Minibinder variants against Escherichia coli lipoate-protein ligase A

The target was the BPL/LPL catalytic domain of lipoate-protein ligase A from Escherichia coli.

Target sequence: PATQRVLFLWRNADTVVIGRAQNPWKECNTRRMEEDNVRLARRSSGGGAVFHDLGNTCFTFMAGKPEYDKTISTSIVLNALNALGVSAEASGRNDLVVKTVEGDRKVSGSAYRETKDRGFHHGTLLLNADLSRLANYLNPDKKKLAAKGITSVRSRVTNLTELLPGITHEQVCEAITEAFFAHYGERV

Starting minibinder sequence: GIRWEFERNSHLEMVYTFIEEQLRGYNVGEDRVLVMGERRGRLYEITMNQLPDGSTRLRLRESPLSLLLGYR

Predicted structure:
Amino acid sequence: PATQRVLFLWRNADTVVIGRAQNPWKECNTRRMEEDNVRLARRSSGGGAVFHDLGNTCFTFMAGKPEYDKTISTSIVLNALNALGVSAEASGRNDLVVKTVEGDRKVSGSAYRETKDRGFHHGTLLLNADLSRLANYLNPDKKKLAAKGITSVRSRVTNLTELLPGITHEQVCEAITEAFFAHYGERV
Amino acid sequence: GIRWEFERNSHLEMVYTFIEEQLRGYNVGEDRVLVMGERRGRLYEITMNQLPDGSTRLRLRESPLSLLLGYR
């Protein structure tokens, strides 16, 4: 039966990821990407281009229906962050934030997808991501909008390394894995 | 390419299809992948490593955390 539960954790070296419908010749400065050894990928969902680097930890939770419940996978990520000493909260539909002396800062964003028999919860955690690089890899008419958006996002996000100096992708993945097992595993 | 260092089990085909779909759309660099399929309490780990030739190696094992926490 379809009762399997999946936690998939990864990161990408320098990659511009475009949305399903985007035309890379219109969106991307491919010459600059080649010069900097930045890869191009297309995701199955819509939306605009994003930049992934090794400071951006990605996760996907998958479960079969009817067991799929995005609030469970959200709580697993929150429990992992709490175990690391980061008191994060869900904010709105898609974000995890931490409270700082300067206000709430986003550390994670999520997207959700369901099919007839399964549900998916994808997201990212900002460990030590370079949020400014996307603008370098867009064509000039797109670069100005990206730079403006990057400036606004920088004031409302934080990387986990600012909260936990030295935190690594491996440590975050271990914390999420332990929280996943704690929720779904059978206790002895 | 993808180098599967284990025989694919038909009971986990949904997990394997999911992995292939995720890898198709992304370049995998210095990446650590943990995939856990759960069927009646058994937990699995699939690790992914990029090899020097650019291919991705996949290994399957029962999770060490399953043994420590009594999950089987």

All structures and effects on binding were computed, not measured.

1. The first variant carried Val28Ile/Met36Ile, in a loop and the second strand of the binder. Neither original residue had assignable contacts, because the starting design could not be placed reliably on the target. The pair was predicted to be neutral, and the starting sequence remained the working design. Placement was still uncertain, so these conservative hydrophobic exchanges apparently did little to define an interface.

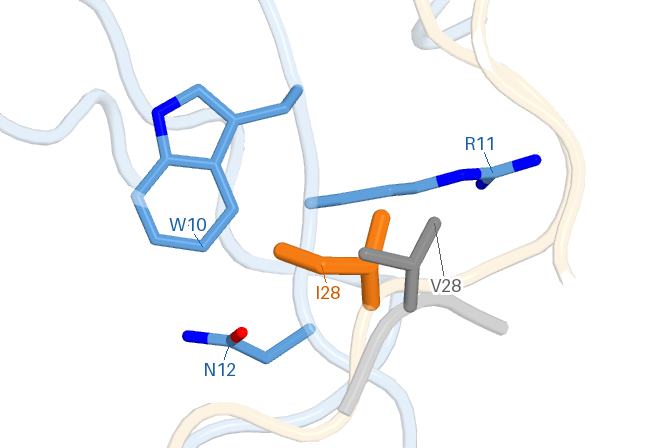
Binder mutation Val28Ile, with the old side chain in gray, the new one in orange, and target Trp10, Arg11 and Asn12 in blue. Dashes in these pictures mark polar contacts in a single prediction; a bond that most other predictions lack is treated as absent in the text.

2. Gly29Val/Met36Ile changed two second-strand residues, again with no defined contacts beforehand. Predicted binding was stronger, and this variant became the working design. The binder now had a credible placement, with Val29 against target Ala13 and Ile36 grazing target Arg5. Valine suits a strand better than flexible glycine and may have steadied this segment, although neither mutation was tested alone.

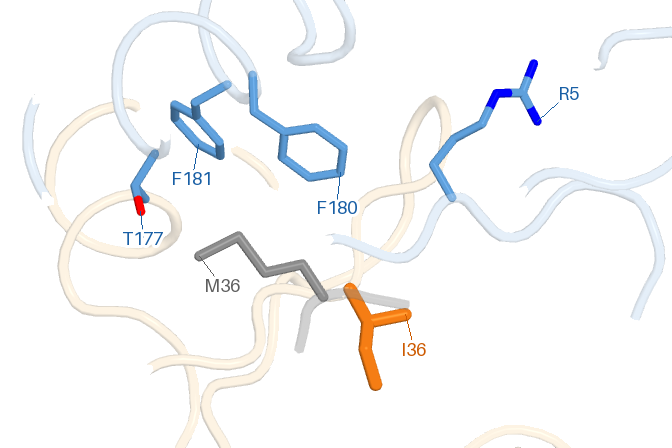
Binder mutation Met36Ile with target Arg5, Thr177, Phe180 and Phe181.

3. Arg39Asp/Gly70Arg altered a loop and the second helix of the binder, at positions without consistent target contacts. Predicted binding was essentially unchanged, and the pair was not kept. Neither new side chain engaged the target, which probably explained the indifference. Elsewhere, binder Asn27 gained hydrogen bonds to target Asn12 and Ala13, while the second helix lost some packing.

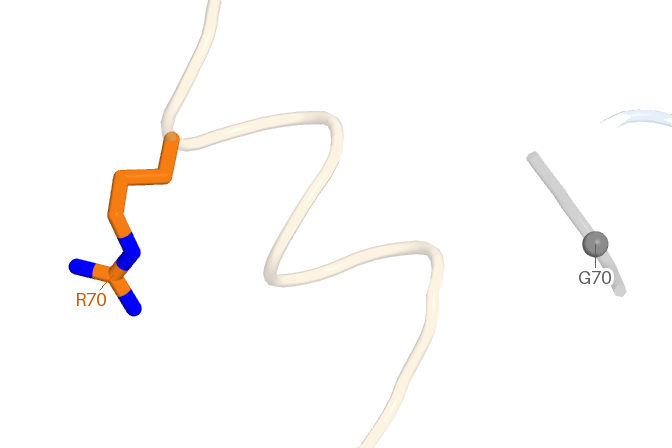
Binder mutation Gly70Arg, with the old binder superimposed on the new pose and no target residue near enough to draw.

4. Leu34Trp/Tyr71Ile replaced a strand leucine that lay against target Val6, Leu7 and Phe8, and a second-helix tyrosine that met target Phe181, Gly185 and Glu186. The calculation disfavored the variant, and it was dropped. The binder could no longer be positioned with confidence. The bulky tryptophan may have crowded the target strand, or isoleucine may have covered the target helix poorly; the two effects could not be separated.

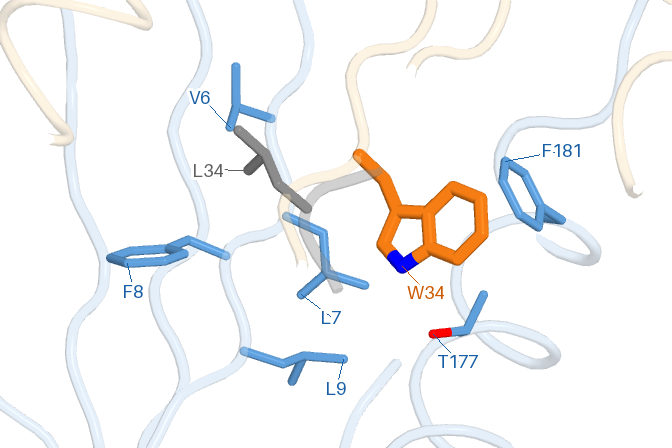
Binder mutation Leu34Trp with target Val6, Leu7, Phe8, Leu9, Thr177 and Phe181.

5. Phe18Leu/Leu34Phe changed the same leucine together with a first-helix phenylalanine that rested on target Val6, Phe8, Thr60, Met62 and Phe120. The result was a predicted loss, so the working design stood. No dependable complex emerged from which to read contacts. Reshaping two hydrophobic contacts at once may have been more than this version of the interface could absorb.

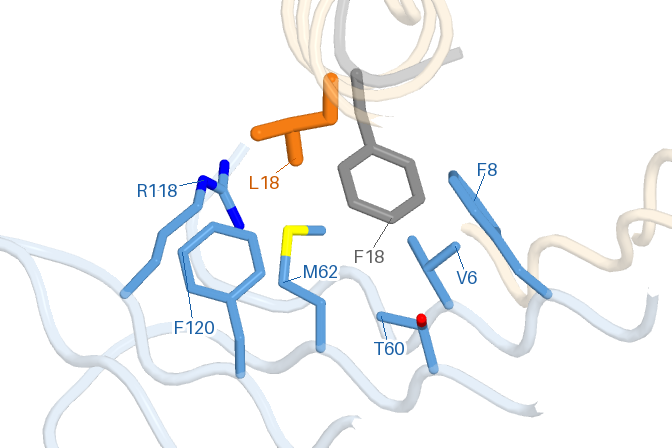
Binder mutation Phe18Leu with target Val6, Phe8, Thr60, Met62, Arg118 and Phe120.

6. Val29Trp/Glu38Gln replaced the valine beside target Ala13 and a loop glutamate that brushed target Thr3 and Gln4. The combination was predicted to be neutral and was set aside. Trp29 found no lasting partner, and binder Glu30 lost its salt bridge to target Arg11. New packing of binder Leu12 and Val15 against target Gln4 may have compensated.

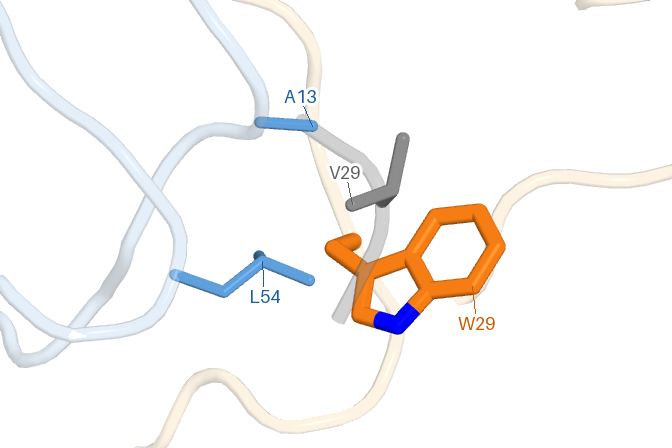
Binder mutation Val29Trp with target Ala13 and Leu54.

7. Glu38Leu/Tyr71Leu put leucines in place of that lightly engaged glutamate and the tyrosine lying on target Phe181, Gly185 and Glu186. The calculation showed no clear preference, and the working design was retained. The binder shifted, with Leu38 reaching target Tyr184 and Val188 and Leu71 still meeting Phe181 and Gly185. The added nonpolar contact may have been offset by packing lost at target Val6 and Leu7.

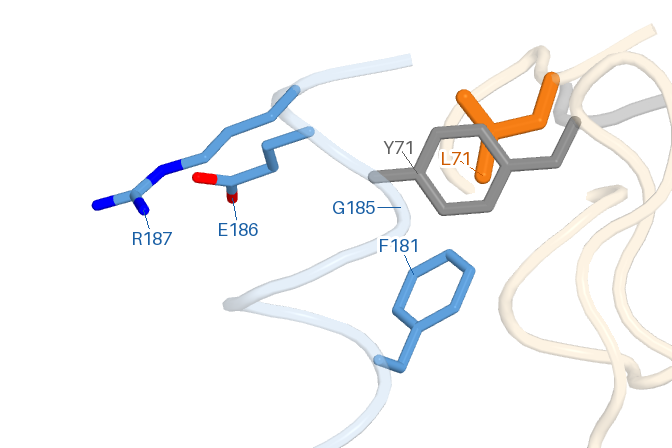
Binder mutation Tyr71Leu with target Phe181, Gly185, Glu186 and Arg187.

8. Gly37Asp/Leu69Glu introduced two acidic side chains. In the second strand, binder Gly37 had shared a backbone hydrogen bond with target Arg5, while Leu69 in the second helix had leaned on target Phe181. The predicted gain was large, and both mutations entered the working design. Asp37 packed against target Gln4 and hydrogen-bonded to it, whereas Glu69 only skimmed target Val188. Farther away, binder Arg24 and Asn27 gained hydrogen bonds to target Arg39 and Asp14, respectively. Such distant changes suggested that the binder had settled differently as a whole, an effect attributable only to the pair.

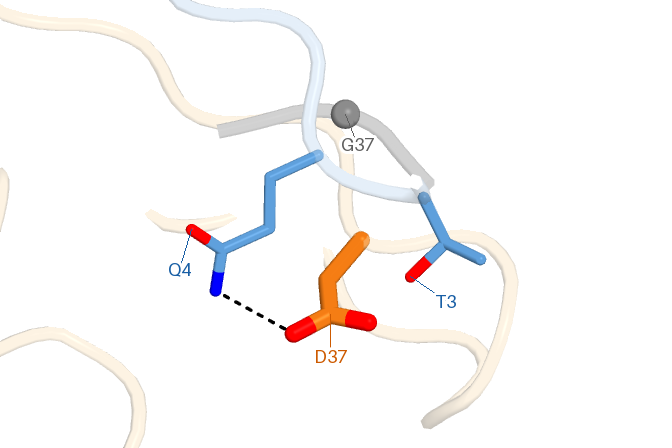
Binder mutation Gly37Asp with target Thr3 and Gln4, the old binder superimposed on the new pose.

9. Asn27His/Tyr71Met came next. Binder Asn27, in a loop, had touched target Ala13 and Arg39 and hydrogen-bonded to the backbones of Ala13 and Asp14; binder Tyr71 had covered target Glu178, Phe181 and Ala182. The variant was predicted to bind more weakly and was discarded. His27 retained only the Ala13 interactions, and Met71 no longer reached Glu178. Poorer fit at either site could have contributed, as could the lost hydrogen bond between binder Arg24 and target Arg39.

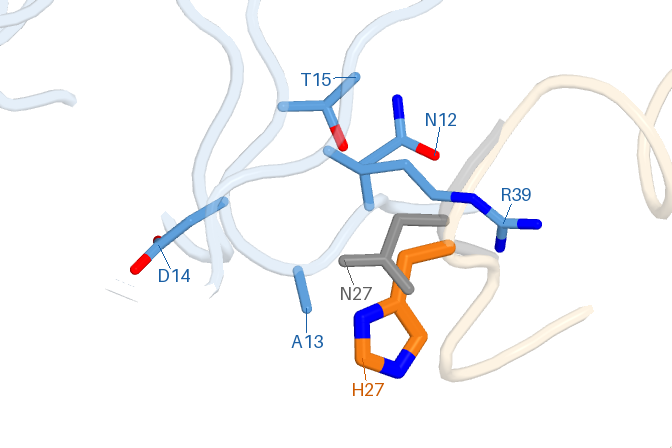
Binder mutation Asn27His with target Asn12, Ala13, Asp14, Thr15 and Arg39.

10. Val28Ile/Arg39Asp/Leu43Ile changed two loop residues and one in the third strand, which had contacted target Trp10, Thr3 and Phe181, respectively. Predicted binding stayed about level, and the set was not adopted. Each replacement kept its partner, and Asp39 added a hydrogen bond to target Thr3. Losses elsewhere, including hydrogen bonds from binder Arg24 and Asn27, may have cancelled any benefit.

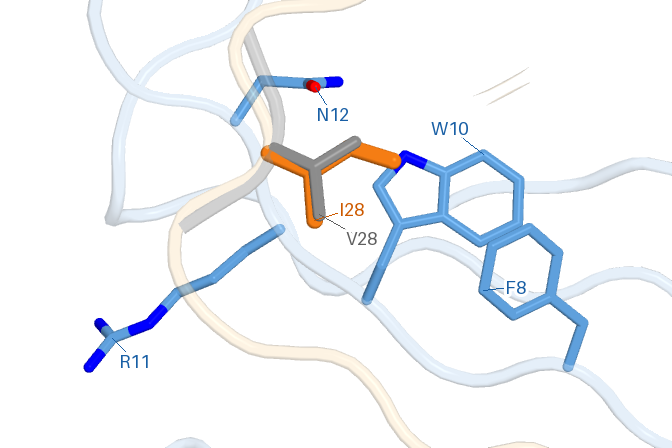
Binder mutation Val28Ile with target Phe8, Trp10, Arg11 and Asn12.

11. Gly25Thr/Val28Ile/Asp31Gly spanned the stretch from the first helix into the second strand. Binder Gly25 had made glancing contact with target Arg39, Leu40 and Ala41, while Val28 and Asp31 both lay against target Trp10. This variant was predicted to bind more tightly and became the working design. Ile28 reached target Phe8 as well as Trp10, and binder Tyr26 also settled against Trp10, whereas Thr25 and Gly31 touched the target only lightly. Surrounding the tryptophan with nonpolar groups while removing a nearby carboxylate plausibly helped. Val28Ile had already appeared in two neutral variants, however, so it could not take the credit alone.

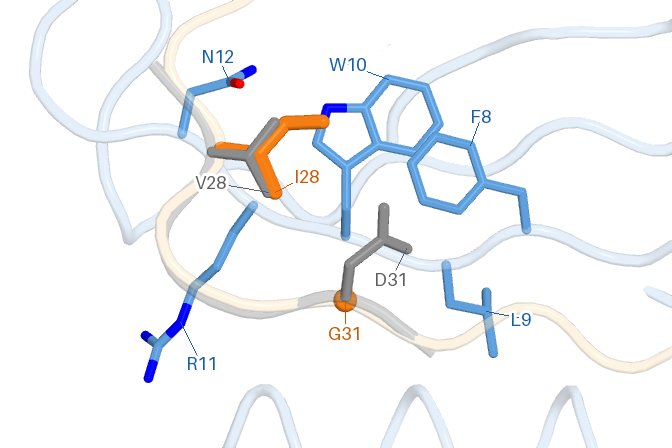
Binder mutations Val28Ile/Asp31Gly with target Phe8, Leu9, Trp10, Arg11 and Asn12.

12. Leu34Tyr/Leu65Ile/Leu68Met replaced three binder leucines. Leu34 by now sat against target Leu7, Thr177, Phe180 and Phe181. In the second helix, Leu65 met target Val188, and Leu68 covered Phe181, Tyr184, Gly185 and Val188. The mutations were predicted to be neutral and were not carried forward. Tyr34 lost target Phe180 and Met68 lost Val188, but most packing survived, as did the backbone hydrogen bond from position 34 to target Leu7, which probably accounted for the tolerance.

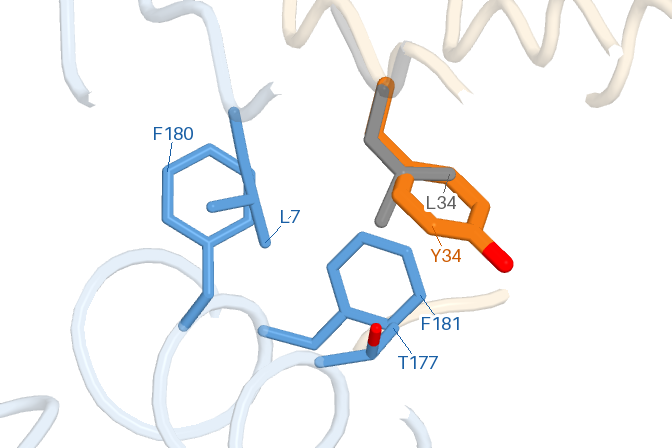
Binder mutation Leu34Tyr with target Leu7, Thr177, Phe180 and Phe181.

13. Arg32Trp/Leu34Phe changed that same strand leucine and a nearby arginine, which had contacted target Leu9 and formed a salt bridge with Glu174. Neither a gain nor a loss was predicted, leaving the working design unchanged. Trp32 gave up the salt bridge and lay against target Cys173, while Phe34 contacted Leu7, Thr177 and Phe181. Both kept their backbone hydrogen bonds, suggesting that strand pairing mattered more here than the exact side chains.

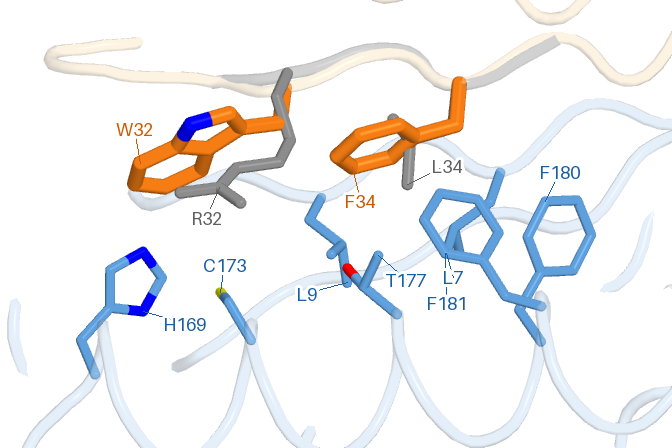
Binder mutations Arg32Trp/Leu34Phe with target Leu7, Leu9, Cys173, Thr177, Phe180 and Phe181.

14. His11Leu/Arg24Glu altered a loop residue and a first-helix residue whose backbones hydrogen-bonded to target Gln4 and Arg39, respectively. Predicted binding was much the same, and the pair was left out. Both bonds persisted, as was reasonable for interactions made by the binder's main chain. Elsewhere, binder Arg72 gained a salt bridge to target Glu186, while Arg32 lost its bridge to target Glu174.

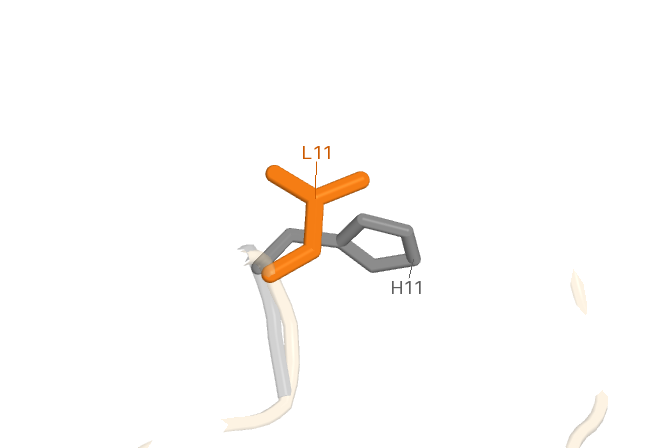
Binder mutation His11Leu, with no target residue near enough to draw.

15. Phe18Met/Leu34His/Arg39Ser replaced the binder phenylalanine on target Phe8, Thr60, Met62 and Phe120, the leucine between target Leu7 and the neighboring helix, and the loop arginine beside target Thr3. The calculation neither favored nor disfavored the variant, and it was not retained. Met18 touched only Phe8, His34 preserved the leucine's contacts and added a hydrogen bond to target Thr177, and Ser39 stayed against Thr3. The new bond and a salt bridge from binder Arg32 to target Glu170 may have balanced the reduced packing.

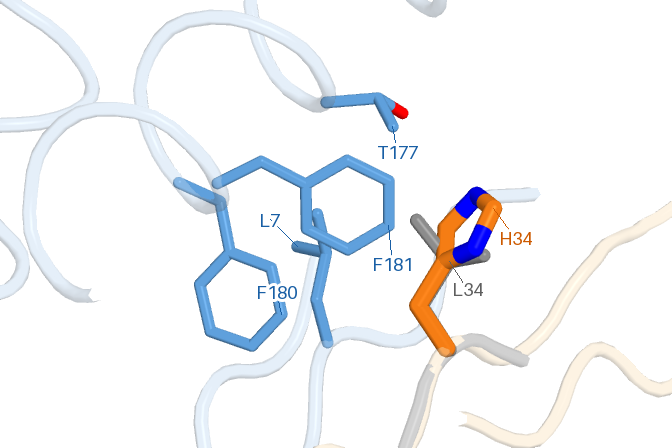
Binder mutation Leu34His with target Leu7, Thr177, Phe180 and Phe181.

The best design overall was variant 11, which carried Gly25Thr/Val28Ile/Gly29Val/Asp31Gly/Met36Ile/Gly37Asp/Leu69Glu relative to the start. Its interface was modelled with confidence, and its predicted binding was far stronger than that of the starting design.

Final sequence: GIRWEFERNSHLEMVYTFIEEQLRTYNIVEGRVLVIDERRGRLYEITMNQLPDGSTRLRLRESPLSLLEGYR

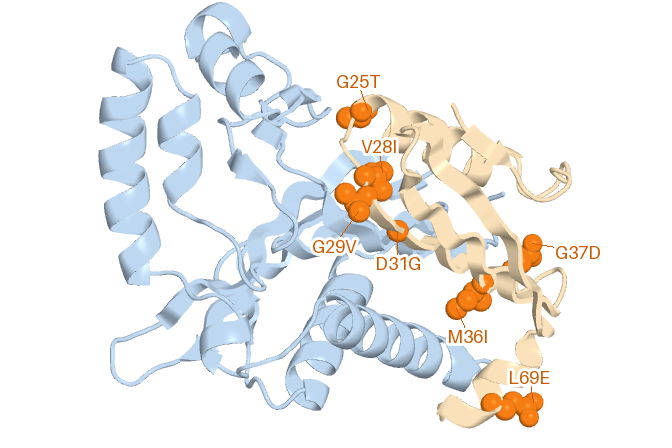
The whole final complex, with the target in pale blue, the binder in pale orange and the side chains that differ from the start as orange spheres.

The predictions favored a binder that paired its second strand with the target strand running from Arg5 to Arg11, through backbone hydrogen bonds at binder positions 29, 30, 32, 34 and 36. The favored combinations supplied branched hydrophobic side chains: Ile28 against target Phe8 and Trp10, Val29 against Ala13 and Leu54, and Ile36 against Arg5, Phe180 and Tyr184. They also included binder Asp37, hydrogen-bonded to target Gln4, along with Thr25, Gly31 and Glu69. These mutations arrived in groups, so their individual worth remained unresolved.

Around the strand, the preferred model placed nonpolar binder residues on two target patches: Phe18 near Phe8, Met62 and Phe120, and Leu34, Leu43, Leu68 and Tyr71 around Phe181. Binder Asn27 hydrogen-bonded to target Asn12, Ala13 and Asp14, while binder Glu30, Arg32 and Glu38 formed salt bridges with target Arg11, Glu174 and Arg187, respectively.

The calculations argued against Leu34Trp/Tyr71Ile and Phe18Leu/Leu34Phe in the early interface, and against Asn27His/Tyr71Met later. In the final background, however, binder position 34 accepted tyrosine, phenylalanine or histidine, and position 18 accepted methionine, each alongside other mutations. Variants that changed binder positions 11, 24 or 39 offered no predicted advantage. Overall, the predictions favored preserving the paired strand, the polar contacts at its ends and the hydrophobic cover over the target's aromatic residues.